Researcher: How does the starting minibinder sit on its target, a protein adenylyltransferase from Euryarchaeota?

Target: MFGKMNIPSRHAMRILCFLGRNYMEKYHTREIVRQLNLSLGTASKNLRILEEEELIIKENLGRLTIYQANMENPLLKELKIVFTLMEIDGLIKELKEFSSKIILFGSCATGEDRQESDIDLVVLTGDIRHANKLVEKHQMDISRKISPIIMEEVEFRHLKKEDKPFYSRVMKGRTLYEISV

Starting binder: DYKYLMIVFSAMVQYAKRNGVELPLSKSDRRMYRDILDRAAAEIEGNDLLRLDLREAYEYLDSLD

Here is the predicted structure of the unmutated complex.
Amino acid sequence: MFGKMNIPSRHAMRILCFLGRNYMEKYHTREIVRQLNLSLGTASKNLRILEEEELIIKENLGRLTIYQANMENPLLKELKIVFTLMEIDGLIKELKEFSSKIILFGSCATGEDRQESDIDLVVLTGDIRHANKLVEKHQMDISRKISPIIMEEVEFRHLKKEDKPFYSRVMKGRTLYEISV
Amino acid sequence: DYKYLMIVFSAMVQYAKRNGVELPLSKSDRRMYRDILDRAAAEIEGNDLLRLDLREAYEYLDSLD
Repeated sequence: MFGKMNIPSRHAMRILCFLGRNYMEKYHTREIVRQLNLSLGTASKNLRILEEEELIIKENLGRLTIYQANMENPLLKELKIVFTLMEIDGLIKELKEFSSKIILFGSCATGEDRQESDIDLVVLTGDIRHANKLVEKHQMDISRKISPIIMEEVEFRHLKKEDKPFYSRVMKGRTLYEISV
Repeated sequence: DYKYLMIVFSAMVQYAKRNGVELPLSKSDRRMYRDILDRAAAEIEGNDLLRLDLREAYEYLDSLD
């Protein structure tokens, strides 16, 4: 199953991101066309590709064809994580310049995120005010709410004993940056 | 667009690592994906998180050889 995939187009990935972040909802083709400002032909072609790859599910409801993200396909969850990485790259690029560690956690780190989900970050830095200012700056360019937890590294290490459930949840996330040495 | 091919392969790599499985890649598949990564590198210049994914994908291919 996982060895080769057809070449995805830019539009296939846009459709997949939209459906994947609204995975509890079903959409007919014209709704997808309207939401993404695609032509009907472009949408239909890419929906067929995504359905053939089992990334989305096609159903017939009377005369209507409806589509939904296939959350049983584990590749979709991994792709959704990458969609979040593309969304936050600009913020992480600036934060890493004065941070010792940055972790993405929560639903965005597991690919279970929705359009209304927060983007949960831990940022380990000594300059908490600067990190908060950068988050506020980049929030203007990011449609989902960024939910930063910003603290010094030593304080985070204390959470290993003082709030083990939270520490564990964060450490199951994805490390986006860590200073070496 | 080699960037999108790289993104798909990176997702496959992350799936394999998360689940402790090995991707069923022939020698020709490995060569094809390495060529895809080489070409994607130029397209993702300036995107640090995609470059992280690129690095992990290269490391995965190296681990198979």

Modeller: Every structure and outcome here is a computer prediction, not a measurement. Binder helix 1 lies against the target's N-terminal region and a helical surface bearing E78, L79, V82 and M86. From helix 3, L49 nestles against target L85, D89 and I92, while acidic side chains pair with target K96 and R174. This is our first template, the best design so far, on which changes are made.

Researcher: What does D48E+L52I+D53M do?

Modeller: The modelled interaction stays about the same, so the template stands. E48 keeps the salt bridge to target K96, and position 52 remains peripheral. M53 trades the bridge to target R174 for nonpolar contact with V82, perhaps an even exchange.

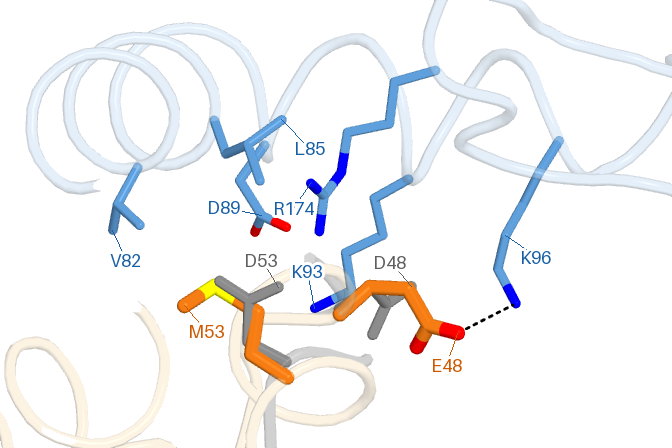
D48E and D53M near target V82, K96 and R174, with old side chains gray, new ones orange and target residues blue. Each close-up shows one of several predicted models, with close polar atoms joined by dashes; the text counts only contacts that most of the models share.

Researcher: And D48Y?

Modeller: It is predicted to stabilize the complex. Tyrosine gives up the salt bridge but keeps the backbone hydrogen bond to target D89, lies against I92, K93 and K96, and hydrogen-bonds to the target backbone at L176. A broad ring with a polar tip seems to suit this spot. Y48 joins the template.

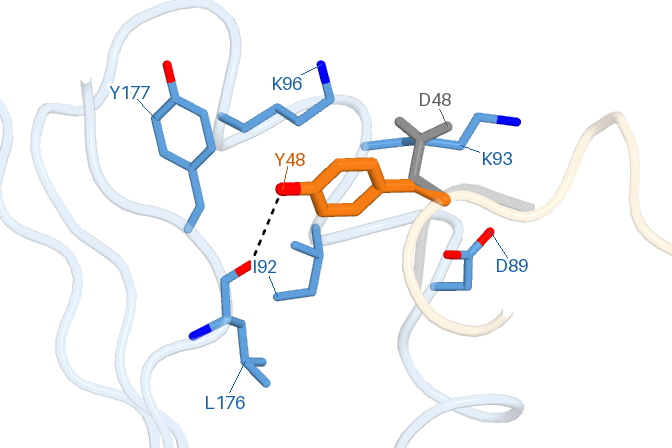
D48Y among target I92, K93, K96 and L176.

Researcher: What about L49A?

Modeller: The modelled interaction gets much weaker, with no reliable placement of the binder. Leucine touches target L85, D89, I92 and L176, and alanine is probably too small to fill that space.

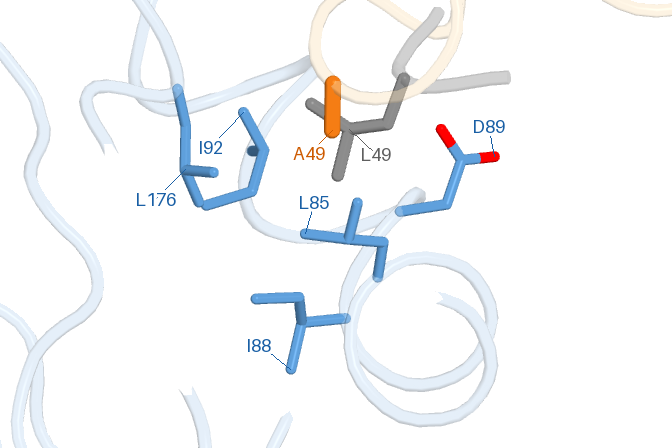
L49A beside target L85, D89, I92 and L176.

Researcher: How does A11L+Y15R+N47S fare?

Modeller: It is predicted to destabilize the complex severely, leaving the binding position uncertain. In the template, A11 meets target E78 and L79, Y15 meets target P74, and N47 meets target D89. Leucine may crowd a tight site, but the three effects cannot be separated.

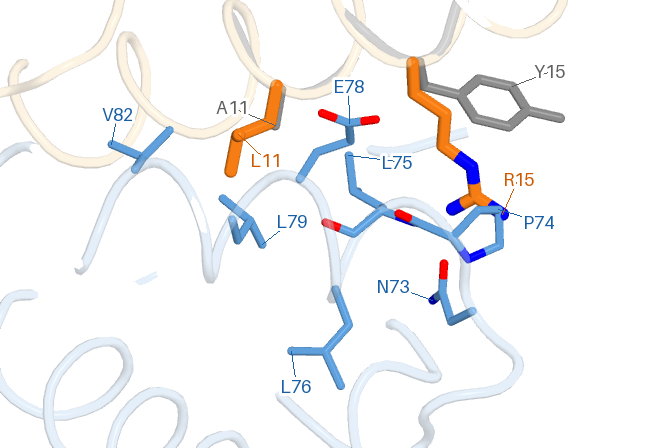
Y15R and A11L overlaid on the template's pose, near target P74, E78 and L79.

Researcher: And M12Y+Y48I?

Modeller: The modelled interaction becomes far weaker, and no dependable arrangement emerges. Isoleucine cannot supply tyrosine's hydrogen bond to target L176, while position 12, which only grazes target F2 and L75, gains bulk. Either could matter.

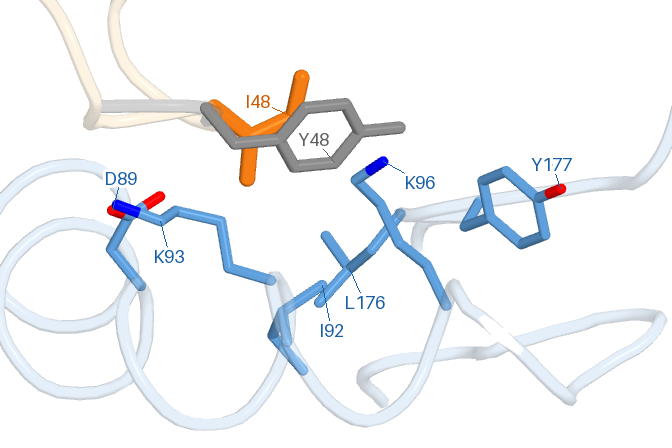
Y48I overlaid on the template's pose, near target I92, K96 and L176.

Researcher: What happens with Y4F?

Modeller: Predicted stability is essentially unchanged. Both rings rest on target R10 and M13, suggesting that the hydroxyl adds little. The template keeps Y4.

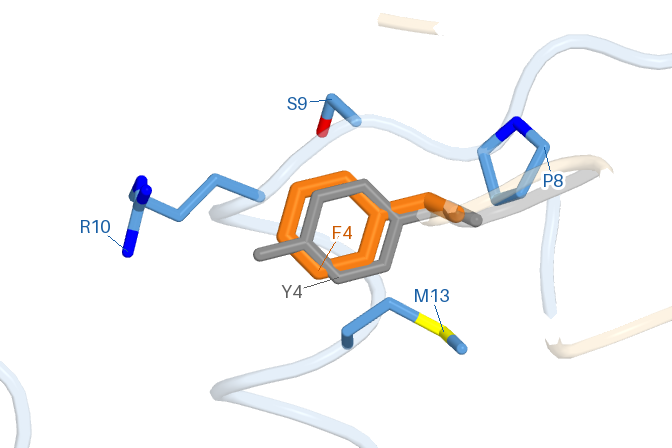
Y4F beside target R10 and M13.

Researcher: And A11N?

Modeller: This is predicted to destabilize the complex greatly. Alanine sits against target E78 and L79, whereas the asparagine design has no clear docking position. A larger, polar group probably lacks room or hydrogen-bond partners there.

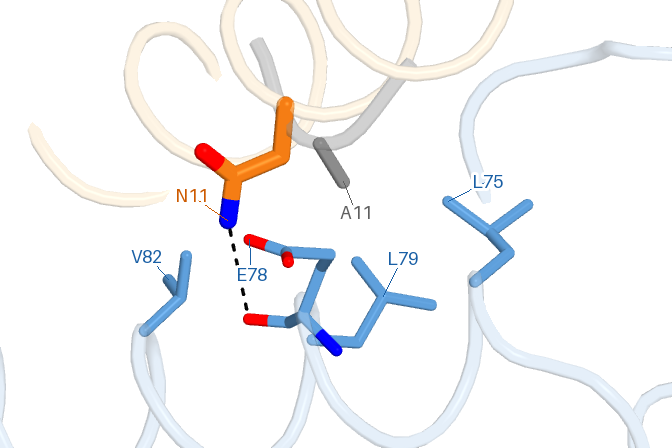
A11N among target L75, E78, L79 and V82.

Researcher: What comes of L5M+A11T+L49K?

Modeller: A much weaker modelled interaction, with no trustworthy pose. L5 normally touches target I7, but the likelier culprits are threonine's branch at the snug position 11 and lysine's charge facing target L85 and I92.

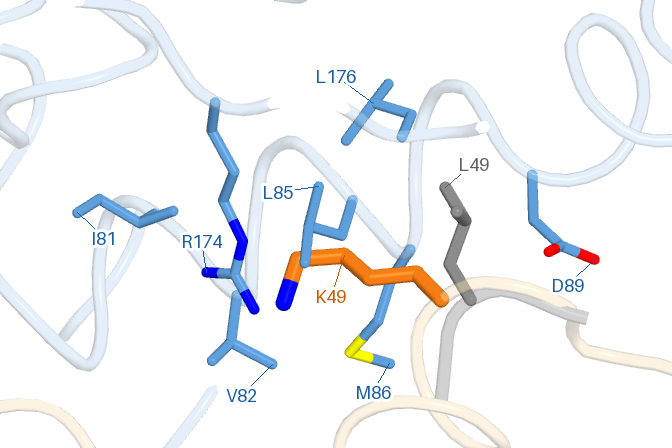
L49K overlaid on the template's pose, near target L85, D89 and L176.

Researcher: How about L5W+Y48Q+L52M?

Modeller: The modelled interaction gets weaker. W5 still touches target I7, and M52 stays marginal. Q48 hydrogen-bonds to target K96 but loses tyrosine's contacts with I92 and L176, and binder G46 loses its backbone bond to target K93. These losses may outweigh new contacts from binder M12 and E56 to target L75 and R174.

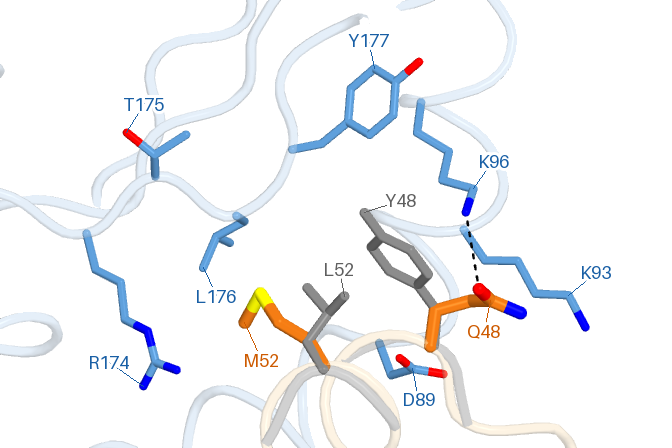
Y48Q and L52M near target K93, K96 and L176.

Researcher: And Y48W+L49F+L50W?

Modeller: That design is predicted to destabilize the complex sharply and cannot be placed with confidence. The original trio fits along the target helix around L85, M86 and I92. Enlarging all three may overfill the site.

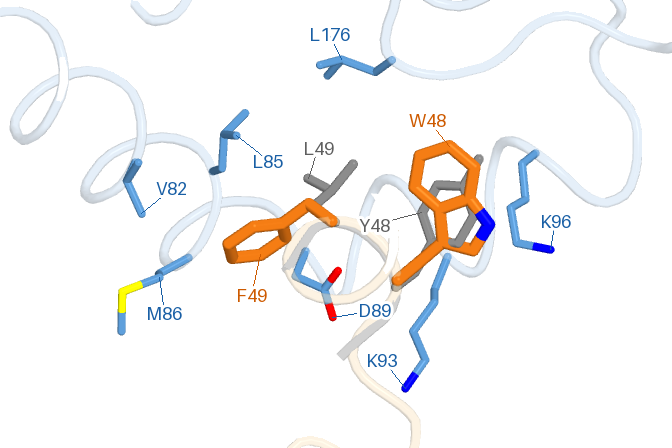
Y48W and L49F overlaid on the template's pose, near target L85, M86, D89 and K93.

Researcher: What does L5K+E45A give?

Modeller: The modelled interaction gets stronger, and both changes enter the template. K5 mostly lets go of target I7, which binder V8 now contacts. Position 45 has no lasting target contact before or after. The binder becomes less negative, but the contacts do not clearly explain the gain.

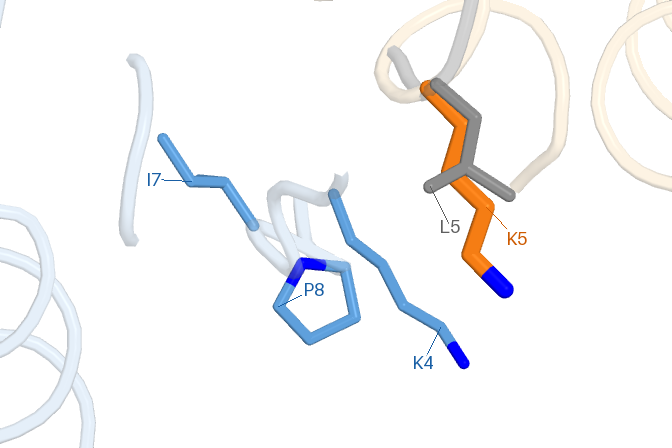
L5K near target K4, I7 and P8.

Researcher: And Y48D+L49I+D53L?

Modeller: It is predicted to destabilize the complex heavily. D48 regains the salt bridge to target K96 but loses the ring's packing and both hydrogen bonds. I49 no longer reaches target I92 or L176, so shape appears to matter as well as hydrophobicity. L53 meets target V82, while binder E56 takes over the bridge to target R174. The losses at 48 and 49 are the likeliest cause.

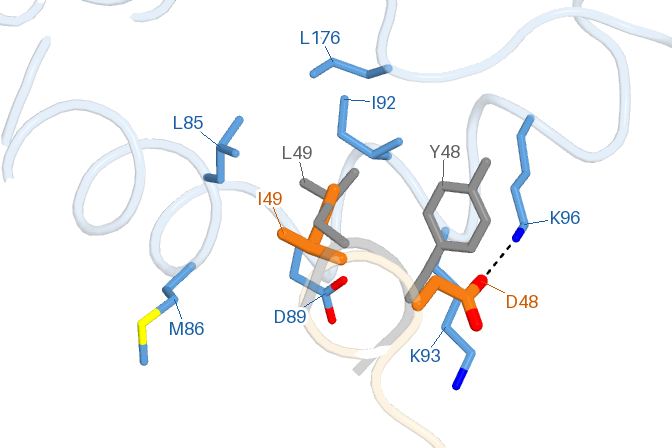
L49I and Y48D near target L85, I92, K96 and L176.

Researcher: What about Y15W+L50T+D53Y?

Modeller: Here the modelled interaction gets far weaker. W15 keeps contact with target F2 and P74. T50 exchanges packing on target M86 for hydrogen bonds to D89. Y53 reaches target V82 and L85 and replaces the R174 salt bridge with a hydrogen bond, while binder R18 lies near that like-charged arginine. Lost packing, crowding or repulsion could each contribute.

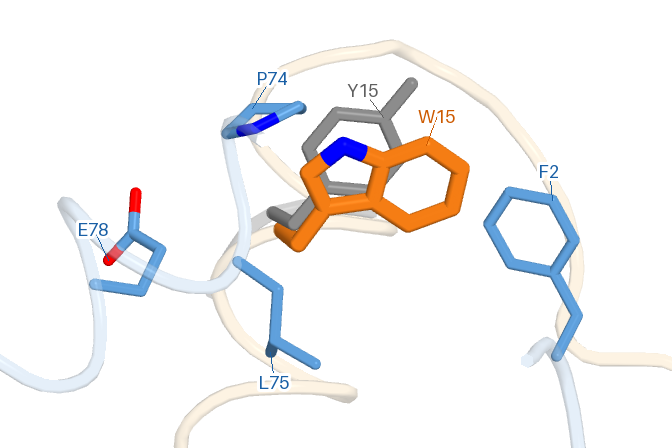
Y15W beside target F2 and P74.

Researcher: And M6L?

Modeller: It is predicted to destabilize the complex. Neither side chain consistently touches the target, so the contacts offer no explanation. M6 stays.

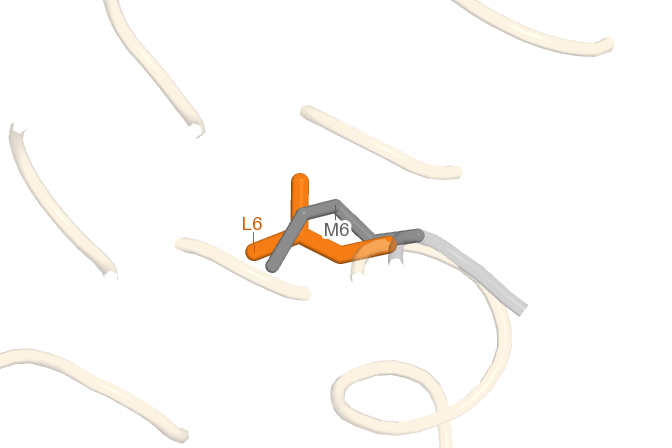
M6L, with no target residue close enough to draw.

Researcher: How does E22Q+D53L+L54A do?

Modeller: The modelled interaction grows stronger, and this becomes the template. L53 gives up the bridge to target R174 and settles against nonpolar V82 and L85, while binder Q14 gains a hydrogen bond to target R174. Positions 22 and 54 make no steady target contact either way. L53 plausibly helps, but it is never changed alone and also appears in a much poorer design.

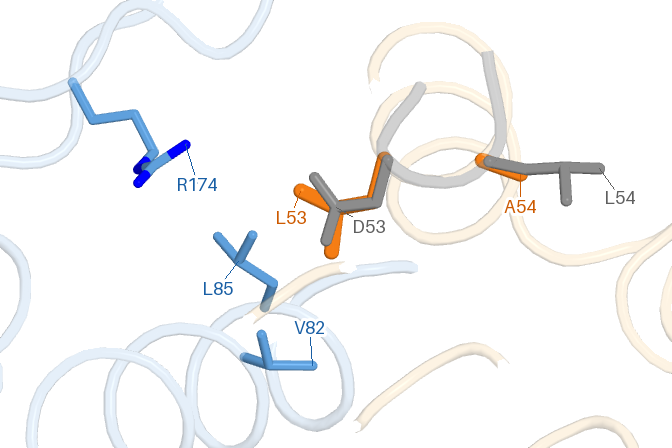
D53L and L54A near target V82, L85 and R174.

Researcher: Which design is best overall?

Modeller: The one carrying L5K+E22Q+E45A+D48Y+D53L+L54A. Its modelled interaction is far stronger than the starting design's, and its interface is predicted with confidence.

Final binder: DYKYKMIVFSAMVQYAKRNGVQLPLSKSDRRMYRDILDRAAAEIAGNYLLRLLAREAYEYLDSLD

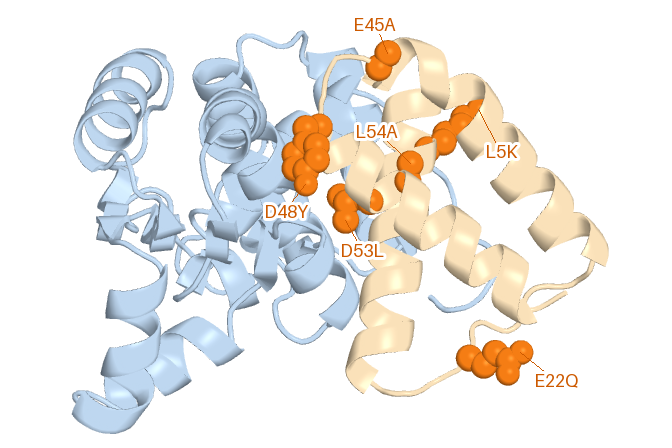
The final complex, with the target pale blue, the binder pale orange and changed side chains as orange spheres.

Researcher: What does this target want from a binder?

Modeller: The predictions favor closely fitted nonpolar packing from helix 3. Single changes support tyrosine at binder position 48, spanning target I92, K93 and K96 and bonding to L176, and leucine at 49, against target L85 and I92. Combined changes suggest, less firmly, leucines at binder 50 and 53 to cover target M86, V82 and L85.

On helix 1, they favor a small alanine at 11. Aromatic rings at binder 4 and 15 persist in the best design, with tyrosine or phenylalanine serving at 4. The starting salt bridges from 48 and 53 appear replaceable.

The predictions argue against shrinking L49, putting a larger polar residue at 11, or swapping M6 for leucine. Designs that charge or reshape position 49, or enlarge 48 through 50 together, also fare badly, though each carries several changes.